Biochemist: An arginine stands out from a loop at this site on the S1 motif domain of small ribosomal subunit protein bS1A, from Synechocystis sp.

The target is: DATVRSNVFATNRGGALVRIEGLRGFIPGSHISAREAKEDLVGEDLPLKFLEVDEERNRLVLSHR

The starting antibody Fv is: VH: QVQLVQSGAEVKKPGASVKVSCKGSGYDFTDYYMHWVRQAPGQRLEWIGEINPSDRKTRYNQKFKGRVTLTVDISASTAYMELSSLRSEDTAVYYCARPSLFGWYLDIWGQGTLVTVSS VL: DVVMTQSPLSLPVTPGEPASISCRSSQSVVEDFGFGGLNWYLQKPGQSPQLLIYGNSDRYSGVPDRFSGSGSGTDFTLKISRVEAEDVGVYYCMQSNETPLTFGQGTKVEIK

Predicted starting complex, target first:
Amino acid sequence: DATVRSNVFATNRGGALVRIEGLRGFIPGSHISAREAKEDLVGEDLPLKFLEVDEERNRLVLSHR
Amino acid sequence: QVQLVQSGAEVKKPGASVKVSCKGSGYDFTDYYMHWVRQAPGQRLEWIGEINPSDRKTRYNQKFKGRVTLTVDISASTAYMELSSLRSEDTAVYYCARPSLFGWYLDIWGQGTLVTVSS
Amino acid sequence: DVVMTQSPLSLPVTPGEPASISCRSSQSVVEDFGFGGLNWYLQKPGQSPQLLIYGNSDRYSGVPDRFSGSGSGTDFTLKISRVEAEDVGVYYCMQSNETPLTFGQGTKVEIK
């Protein structure tokens, strides 16, 4: 299973924010389950899949779909 | 390669509606929002709205609320923008644009569709 | 809505010389953990806009290093260290912090 778990600490217009191993992570709104409002995710520990790694900017893009 | 290809130019009379299509290729269509932006002759770019293909949720610029409808056909990897009750002020080039996965800046643009509204 | 104001609106330049374009927002435009912020586009004659700078200062892939973005808060600048003939067109700033996404008036850069 290529999933990782992380806690959503905030949302913005484009999606939800997490941290993974000290890196900033972003879950685009298009990759949040259609059954969940993203505001309800703040504080939740989610199973996530990696979509993209931007090592230059220390950022991750993740999927909750 | 990632590409957005739009439908051809349209000429409409005031009061009519127009529906512009935007076919995405080279990427998974449901991974990215689709945005729509227009540019009237000699004027700045103006954001119309966005749609999330995965759940079809939309957000519209309030200026266009009630007149614009954004939809998608996932099986055809195509987004649509319909604008109703056309006025001469709606004459513009209409663009679809795809944002990056980091959200908000629009990095891939369609070629534009000229919509002319004249009596 | 966040109002974006560019200056100058017209900027004739001599090839090889630097150019500087200012963008001011009516409220703070803040990059949020690498997302959002102030973005710069070039629209060459007859073409769709193309992204140059995102997140206040990050160059988009393939954009030459003669283009640089700077600024924070409400004041932002795009600089071209040496203008080339291919750089002519209209430059727009755009804030991506909140909807509606809003653009400046444009700055027409042309060779004199």
């Amino acid at each position: 299973d290529a999933t990782v778990r992380s806690n959503v600490f905030a949302t913005n217009r484009g999606g939800a924010l997490v941290r993974i191993e000290g890196l900033r992570g972003f879950i685009p709104g298009s990759h949040i389950s259609a059954r969940e409002a993203k505001e309800d995710l703040v504080g939740e520990d989610l199973p996530l899949k990696f979509l993209e790694v931007d090592e230059e900017r220390n950022r991750l893009v993740l999927s909750h779909r | 390669q990632v590409q957005l290809v739009q439908s051809g130019a349209e000429v409409k009379k005031p009061g009519a509606s127009v529906k512009v299509s935007c076919k995405g290729s080279g990427y998974d269509f449901t991974d990215y929002y689709m945005h729509w932006v227009r540019q009237a002759p000699g004027q700045r770019l103006e954001w119309i709205g966005e749609i999330n293909p995965s759940d079809r949720k939309t957000r519209y610029n309030q200026k266009f609320k009630g007149r614009v409808t954004l939809t998608v056909d996932i099986s055809a990897s195509t987004a649509y923008m319909e604008l109703s009750s056309l006025r001469s002020e709606d004459t513009a080039v209409y663009y679809c644009a795809r944002p990056s996965l980091f959200g908000w800046y629009l990095d891939i643009w369609g070629q534009g569709t000229l919509v002319t509204v004249s009596s | 809505d966040v109002v974006m104001t560019q200056s100058p609106l017209s900027l004739p330049v001599t090839p090889g010389e630097p150019a500087s374009i200012s963008c001011r927002s009516s409220q703070s435009v803040v990059e949020d953990f690498g997302f959002g912020g102030l973005n710069w586009y070039l629209q060459k004659p007859g073409q769709s806009p193309q992204l140059l700078i995102y997140g206040n200062s990050d160059r988009y892939s393939g954009v030459p290093d003669r283009f640089s973005g700077s600024g924070s808060g409400t004041d932002f600048t795009l600089k071209i260290s040496r203008v080339e003939a291919e750089d002519v067109g209209v430059y727009y700033c755009m804030q991506s912090n909140e909807t509606p996404l809003t653009f400046g008036q444009g700055t027409k850069v042309e060779i004199k």

How should I read the comparisons?

Structural biologist: The structures are predictions, and every verdict on binding is computed from them rather than measured. Each step mutates the incumbent, the best design so far, and is compared with it. Numbering runs sequentially along each chain, not by an antibody scheme; your arginine is target Arg13.

Biochemist: What does light-chain Pro100Ser do in CDR-L3?

Structural biologist: Predicted affinity rises, and the mutation is kept. Proline has no steady target contact, while serine grazes target Arg13. Elsewhere, light-chain Asp32 gains a hydrogen bond to target Asn12, though other hydrogen bonds go. Removing proline's constraint may let the loop settle differently.

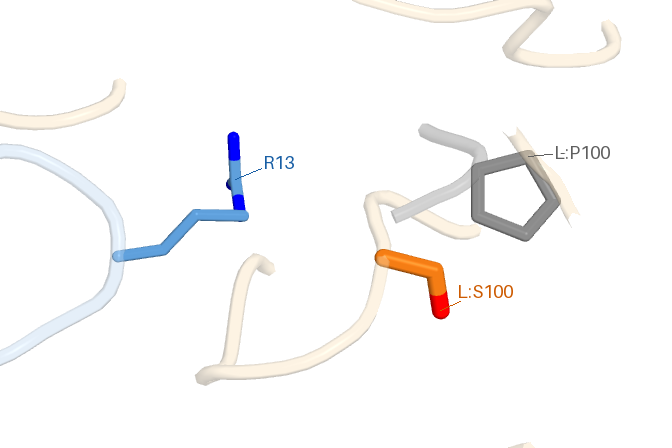
Light-chain Pro100Ser, with the old side chain gray, the new one orange and target Arg13 blue. In every panel, a dashed line is a polar contact in that particular model; a bond that most other predictions lack is treated as absent in the text.

Biochemist: And heavy-chain Phe102Lys, in CDR-H3?

Structural biologist: Predicted affinity is about level, so the incumbent stays. Phenylalanine rests against target Glu52, Val53, Asp54, Arg59 and Val61; lysine only brushes the acids and Val61. Favorable charge may offset the lost packing.

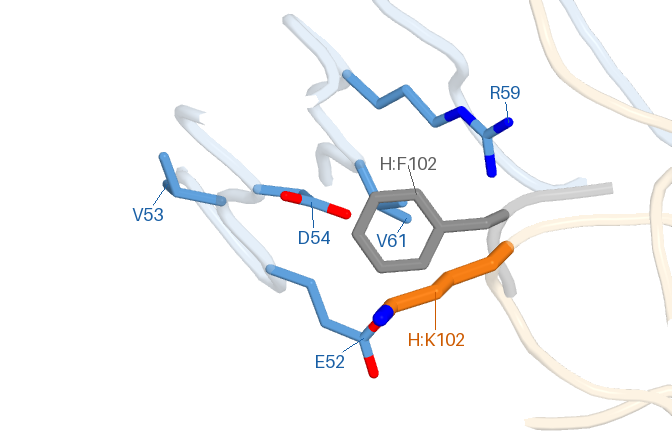
Heavy-chain Phe102Lys with target Glu52, Asp54, Arg59 and Val61.

Biochemist: What about heavy-chain Thr30Tyr, in CDR-H1?

Structural biologist: Predicted affinity falls. Tyrosine lies against target Arg65, which threonine hardly reaches, but light-chain Phe33 and Phe35 lose contacts around target Arg19, Arg24 and Gly25. The local gain may cost fit elsewhere.

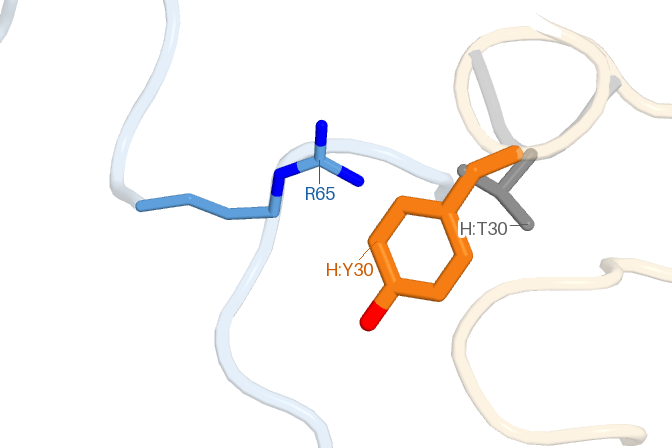
Heavy-chain Thr30Tyr with target Arg65.

Biochemist: Next come heavy-chain Tyr33Phe and Arg59Lys, with light-chain Ser96Arg and Glu98Asn.

Structural biologist: Predicted affinity falls sharply, and the antibody cannot be placed reliably. In the incumbent, the tyrosine covers target Gly29 and Ser30, while the other mutated residues contact target Arg13. Adding positive charge and removing an acid beside that arginine could be unfavorable.

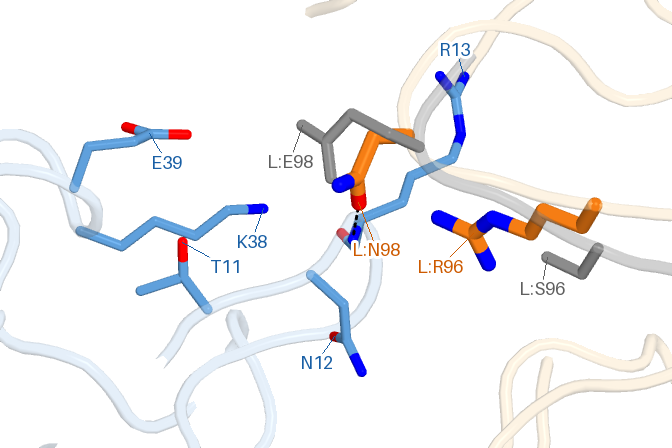
Light-chain Glu98Asn and Ser96Arg with target Asn12, Arg13, Lys38 and Glu39.

Biochemist: How about heavy-chain Tyr32His, Met34Ile and Ser54Gln, with light-chain Asn97Asp?

Structural biologist: Predicted affinity rises, and all four carry forward. In CDR-H2, Gln54 trades serine's hydrogen bond to the target Ser30 backbone for packing against Ser30 and Ala34. Light-chain Asp97 keeps a backbone hydrogen bond to target Arg13 and adds a potentially complementary charge. Heavy-chain His32 remains peripheral, and position 34 has no steady contact either way. No single mutation can take the credit.

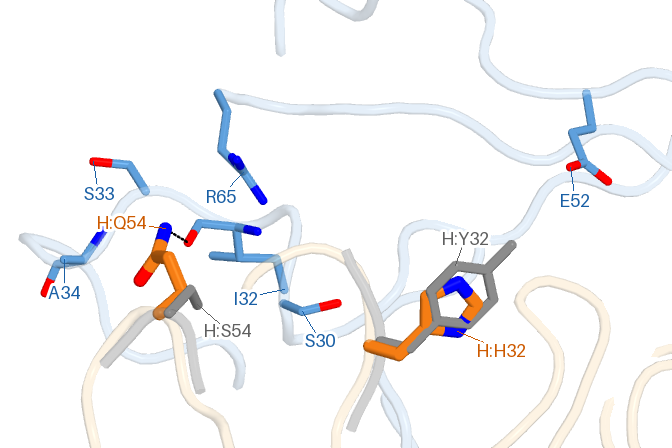
Heavy-chain Ser54Gln and Tyr32His with target Ser30, Ala34, Glu52 and Arg65.

Biochemist: And heavy-chain Phe102Tyr with light-chain Leu101Asn?

Structural biologist: The pair raises predicted affinity and becomes the incumbent. Asparagine hydrogen-bonds to target Arg13, which leucine only skims. Tyrosine keeps target Arg59 and Val61 but exchanges the Glu52 to Asp54 stretch for Phe26. Heavy-chain Gln54 also gains a hydrogen bond to target Arg65. A polar partner plausibly suits Arg13, though either mutation could be responsible.

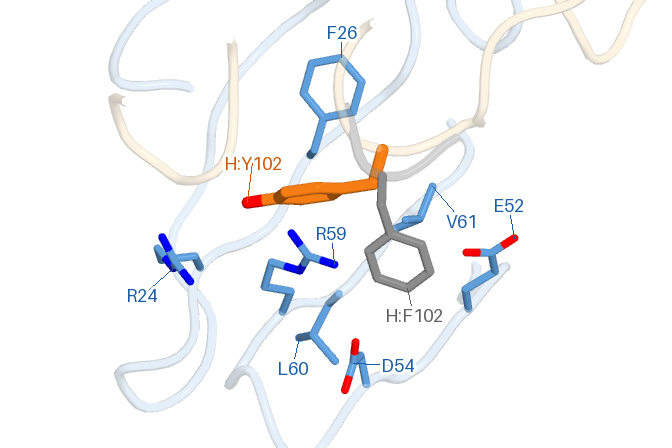
Heavy-chain Phe102Tyr with target Phe26, Glu52, Arg59 and Val61.

Biochemist: What follows from heavy-chain Trp104Arg with light-chain Asp97Phe?

Structural biologist: A large fall in predicted affinity. The CDR-H3 tryptophan lies against target Asn12 and Arg13; arginine still meets Arg13, but brings like charges together. Phenylalanine loses aspartate's backbone hydrogen bond to it. Both changes probably make Arg13's surroundings less welcoming.

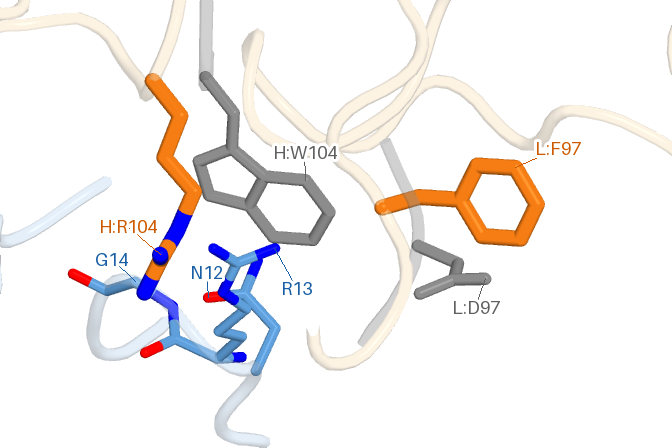
Heavy-chain Trp104Arg and light-chain Asp97Phe with target Asn12, Arg13 and Gly14.

Biochemist: Take heavy-chain Asp31Asn with light-chain Tyr54Trp, Asp58Thr and Asn101Tyr.

Structural biologist: Predicted affinity falls steeply. Salt bridges disappear between heavy-chain Asp31 and target Arg65, and between light-chain Asp58 and target Arg57. Light-chain Tyr101 meets target Arg13 without asparagine's hydrogen bond. The framework tryptophan adds packing against target Arg57 and Arg59, apparently too little to compensate.

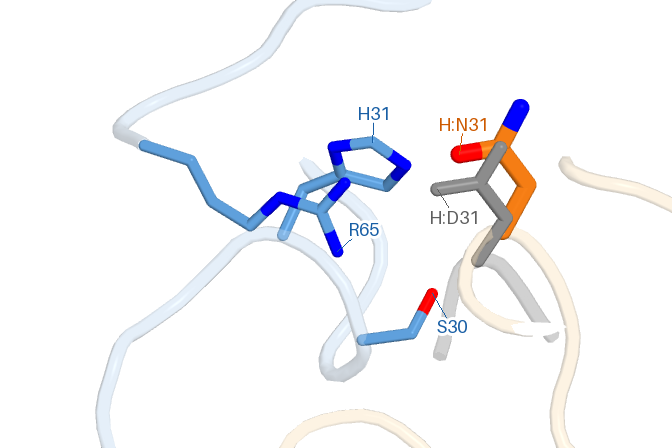
Heavy-chain Asp31Asn with target Ser30, His31 and Arg65.

Biochemist: What of heavy-chain Thr30Val and Glu50Arg, with light-chain Phe33Ile and Gly34Asp?

Structural biologist: Predicted affinity falls far, leaving no dependable arrangement to inspect. Heavy-chain Glu50 forms a salt bridge with target Arg13 in the incumbent, so charge reversal may cause repulsion. CDR-L1 also loses the ring that covers target Phe9, Leu17, Arg19 and Arg24.

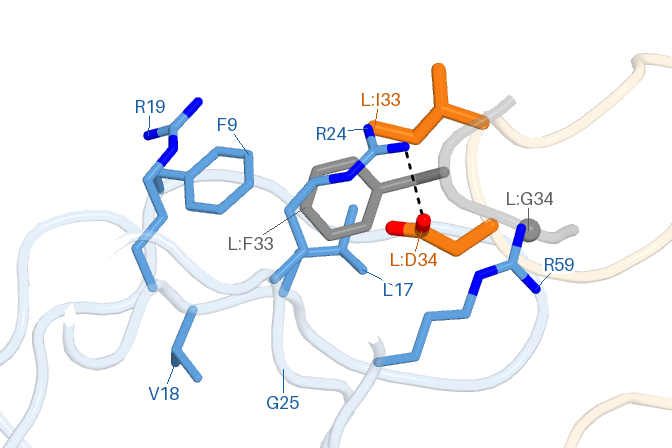
Light-chain Phe33Ile and Gly34Asp with target Phe9, Leu17, Arg19 and Arg24.

Biochemist: And heavy-chain Trp104Phe alone?

Structural biologist: It lowers predicted affinity. Phenylalanine stays against target Arg13 but contacts Gly14 instead of Asn12. This step isolates the position, suggesting that tryptophan's larger ring system fits the target loop better.

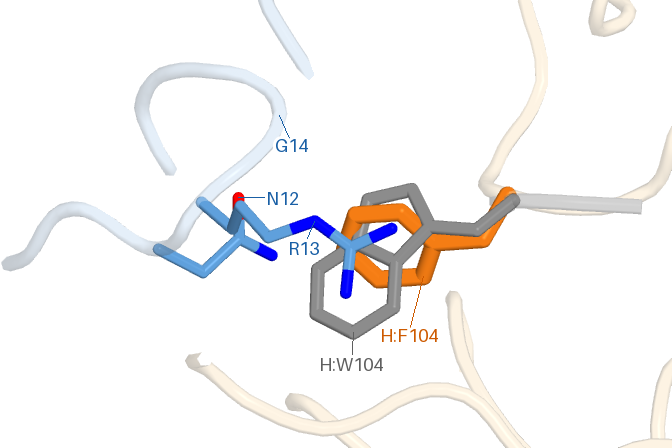
Heavy-chain Trp104Phe with target Asn12, Arg13 and Gly14.

Biochemist: How do heavy-chain Tyr33Leu and Arg59Tyr fare?

Structural biologist: Predicted affinity falls sharply. Leucine loses the ring's contacts with target Gly29 and Ser30, and heavy-chain Asn52 loses its hydrogen bond to the Gly29 backbone. The new tyrosine still contacts target Arg13 and removes a nearby like charge, so I suspect the leucine, without proof.

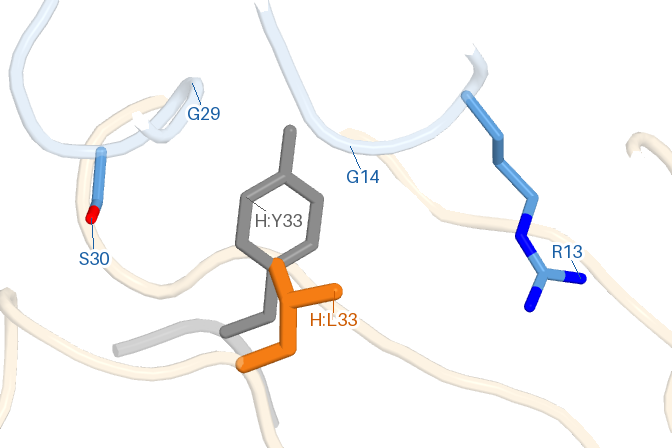
Heavy-chain Tyr33Leu with target Arg13, Gly29 and Ser30.

Biochemist: Now heavy-chain Asn52Leu and Arg59Trp, with light-chain Ser96Tyr and Glu98Tyr?

Structural biologist: The fall in predicted affinity is large. Leucine cannot keep the hydrogen bond to target Gly29, and light-chain Tyr98 retains target Asn12 but loses Arg13. Light-chain Tyr96 makes new hydrogen bonds to the target backbone at Arg13 and Gly14, yet light-chain Ser100 loses its bond to Arg13. The added bulk may disturb this polar network.

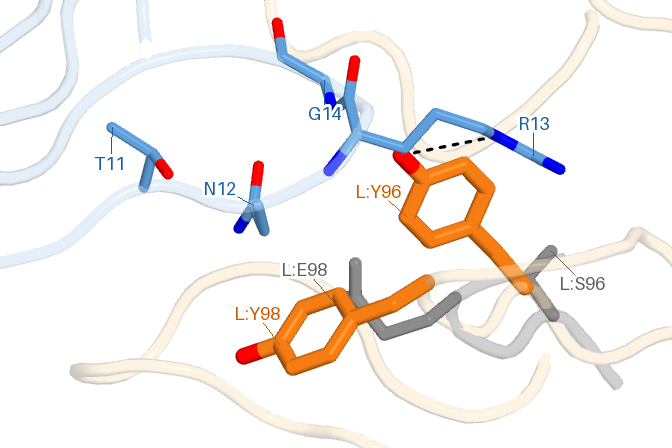
Light-chain Glu98Tyr and Ser96Tyr with target Asn12, Arg13 and Gly14.

Biochemist: Consider heavy-chain Tyr33Arg and Asp55Glu, with light-chain Phe33Asn and Phe35Arg.

Structural biologist: Predicted affinity falls heavily, and the new contacts are too uncertain to describe. The incumbent's tyrosine covers target Gly29 and Ser30, its aspartate meets Ala34, and its phenylalanines cover Phe9, Leu17 and Phe26. Polar or charged replacements probably suit that hydrophobic patch poorly.

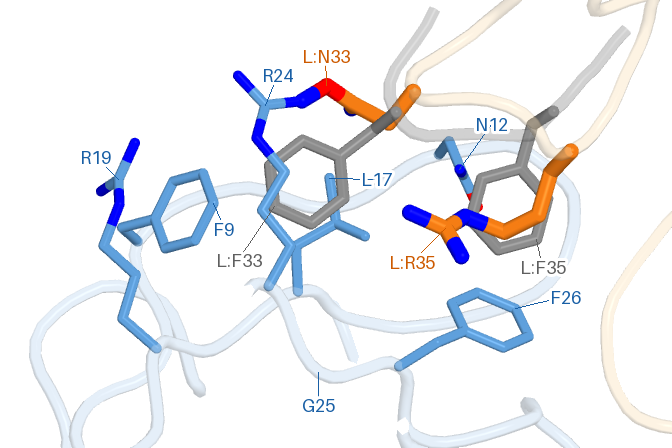
Light-chain Phe33Asn and Phe35Arg with target Phe9, Leu17, Arg24 and Phe26.

Biochemist: What does heavy-chain Thr30Tyr do on this incumbent?

Structural biologist: Again predicted affinity falls. The backbone hydrogen bond to target Arg65 survives, but heavy-chain Asn52 and Leu101 lose packing against target Ser30 and Val61, respectively. As before, the larger side chain may unsettle other contacts.

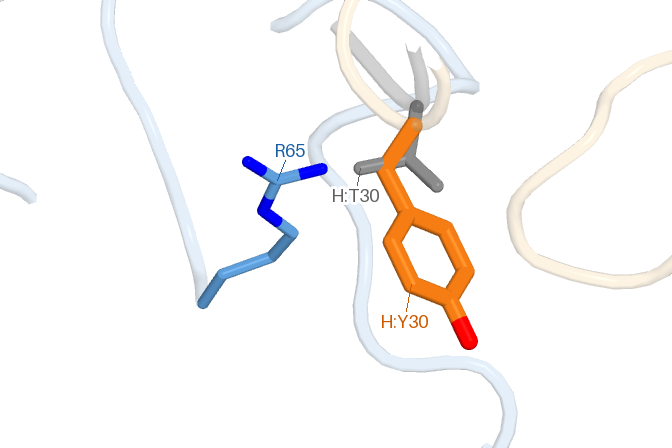
Heavy-chain Thr30Tyr beside target Arg65.

Biochemist: And heavy-chain Asp28Ser with light-chain Asp97Thr?

Structural biologist: Predicted affinity is essentially unchanged, and the incumbent stands. The CDR-H1 serine gives up only a glancing contact with target Arg65. Threonine preserves the backbone hydrogen bond to target Arg13, suggesting that light-chain position 97 need not be acidic.

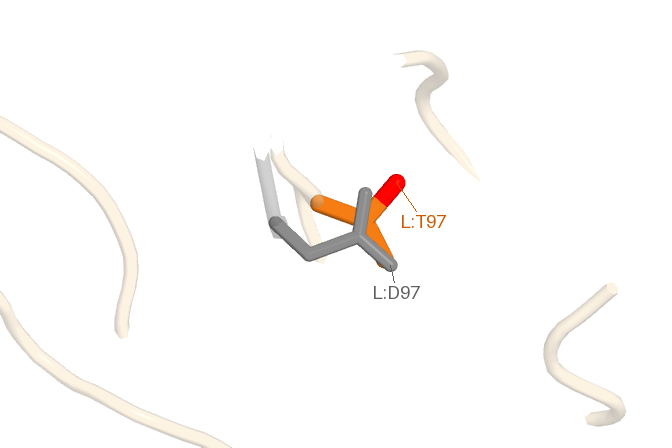
Light-chain Asp97Thr, with no target residue near enough to draw.

Biochemist: Next, heavy-chain Leu101Ile with light-chain Phe33Leu, Gly34Asn and Asn101Val.

Structural biologist: Predicted affinity falls a long way. Isoleucine keeps target Pro28 but loses Glu52 and Val61, light-chain Leu33 loses target Arg19, and valine gives up the hydrogen bond to target Arg13. Light-chain Asn34 gains one to the target Arg57 backbone, but the losses seem to dominate.

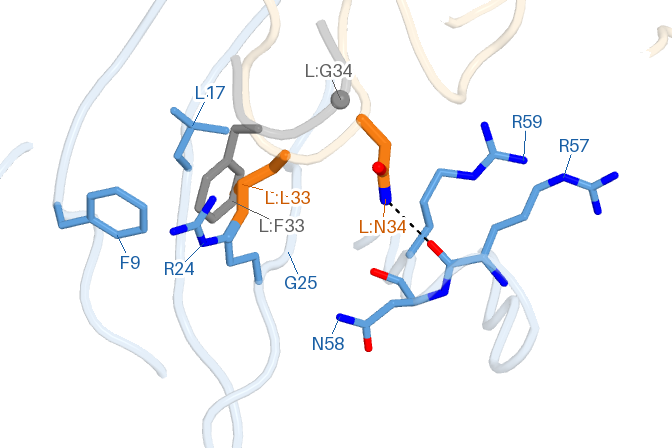
Light-chain Phe33Leu and Gly34Asn with target Phe9, Leu17, Arg24 and Arg57.

Biochemist: What about heavy-chain Asp31Glu and Leu101Trp, with light-chain Glu98Asn and Ser100Gln?

Structural biologist: Together they lower predicted affinity. Glutamate keeps aspartate's charge but loses the salt bridge to target Arg65, and light-chain Asn98 only grazes target Asn12 and Arg13. Tryptophan exchanges target Pro28 for His31 and Leu51, while glutamine keeps the backbone bond to Arg13. The lost polar contacts are a plausible cause.

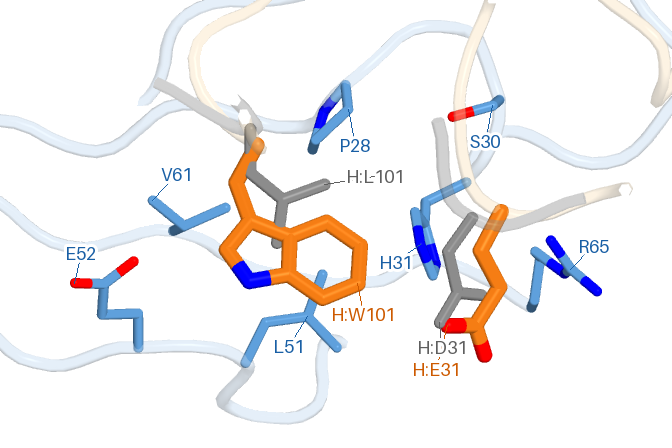
Heavy-chain Leu101Trp and Asp31Glu with target Pro28, His31, Leu51 and Arg65.

Biochemist: And light-chain Ser96Tyr with Asn101Tyr, both in CDR-L3?

Structural biologist: Predicted affinity falls sharply. Serine's faint contact with target Arg13 disappears, and packing replaces asparagine's hydrogen bond to it. The rings may crowd a space better served by small polar groups.

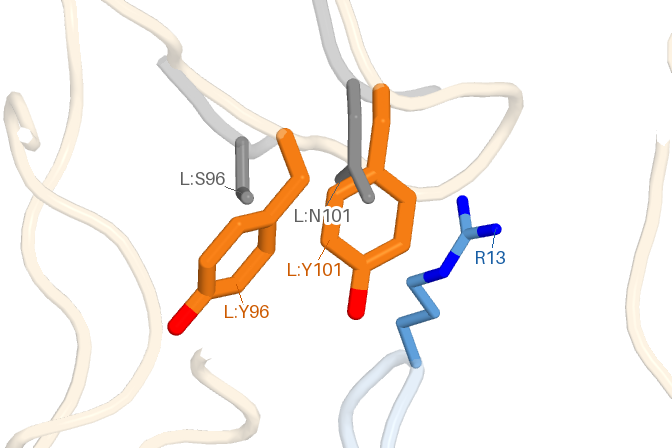
Light-chain Asn101Tyr and Ser96Tyr with target Arg13.

Biochemist: Which design comes out best overall?

Structural biologist: The incumbent from step six, carrying heavy-chain Tyr32His, Met34Ile, Ser54Gln and Phe102Tyr, and light-chain Asn97Asp, Pro100Ser and Leu101Asn. Its predicted affinity is far above the start's, with moderate confidence in the modelled interface.

Its sequence is: VH: QVQLVQSGAEVKKPGASVKVSCKGSGYDFTDHYIHWVRQAPGQRLEWIGEINPQDRKTRYNQKFKGRVTLTVDISASTAYMELSSLRSEDTAVYYCARPSLYGWYLDIWGQGTLVTVSS VL: DVVMTQSPLSLPVTPGEPASISCRSSQSVVEDFGFGGLNWYLQKPGQSPQLLIYGNSDRYSGVPDRFSGSGSGTDFTLKISRVEAEDVGVYYCMQSDETSNTFGQGTKVEIK

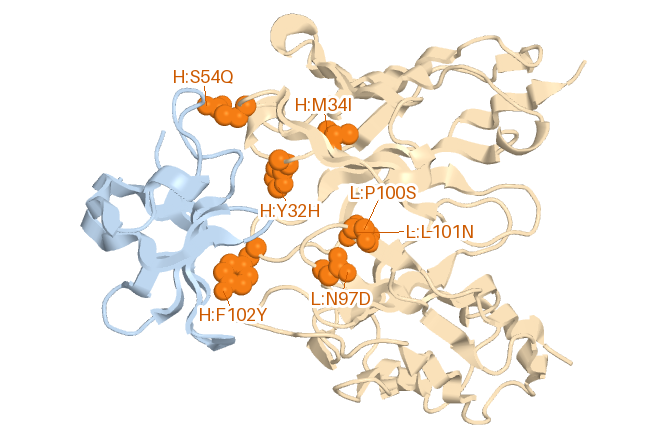
The final complex, with the target pale blue, the binder pale orange and side chains that differ from the start as orange spheres.

Biochemist: So what does this target want from a binder?

Structural biologist: The predictions favor surrounding target Arg13 with an acid at heavy-chain 50, tryptophan at heavy-chain 104, and hydrogen bonds from light-chain Glu98, Asn101 and the backbone at 97 and 100. They favor aromatics at light-chain 33 and 35 over the target's hydrophobic strands, and heavy-chain Tyr33 and Asn52 against target Gly29 and Ser30. Heavy-chain Leu101 and Tyr102 cover target Val61, with position 102 appearing more tolerant. Aspartates at heavy-chain 31 and light-chain 58 pair with target Arg65 and Arg57.

They disfavor extra positive charge near target Arg13, bulky rings in CDR-L3 and tyrosine at heavy-chain 30. Most of these preferences are inferred from grouped mutations; the clearest, from single ones, are serine over proline at light-chain 100, threonine over tyrosine at heavy-chain 30, and tryptophan over phenylalanine at heavy-chain 104.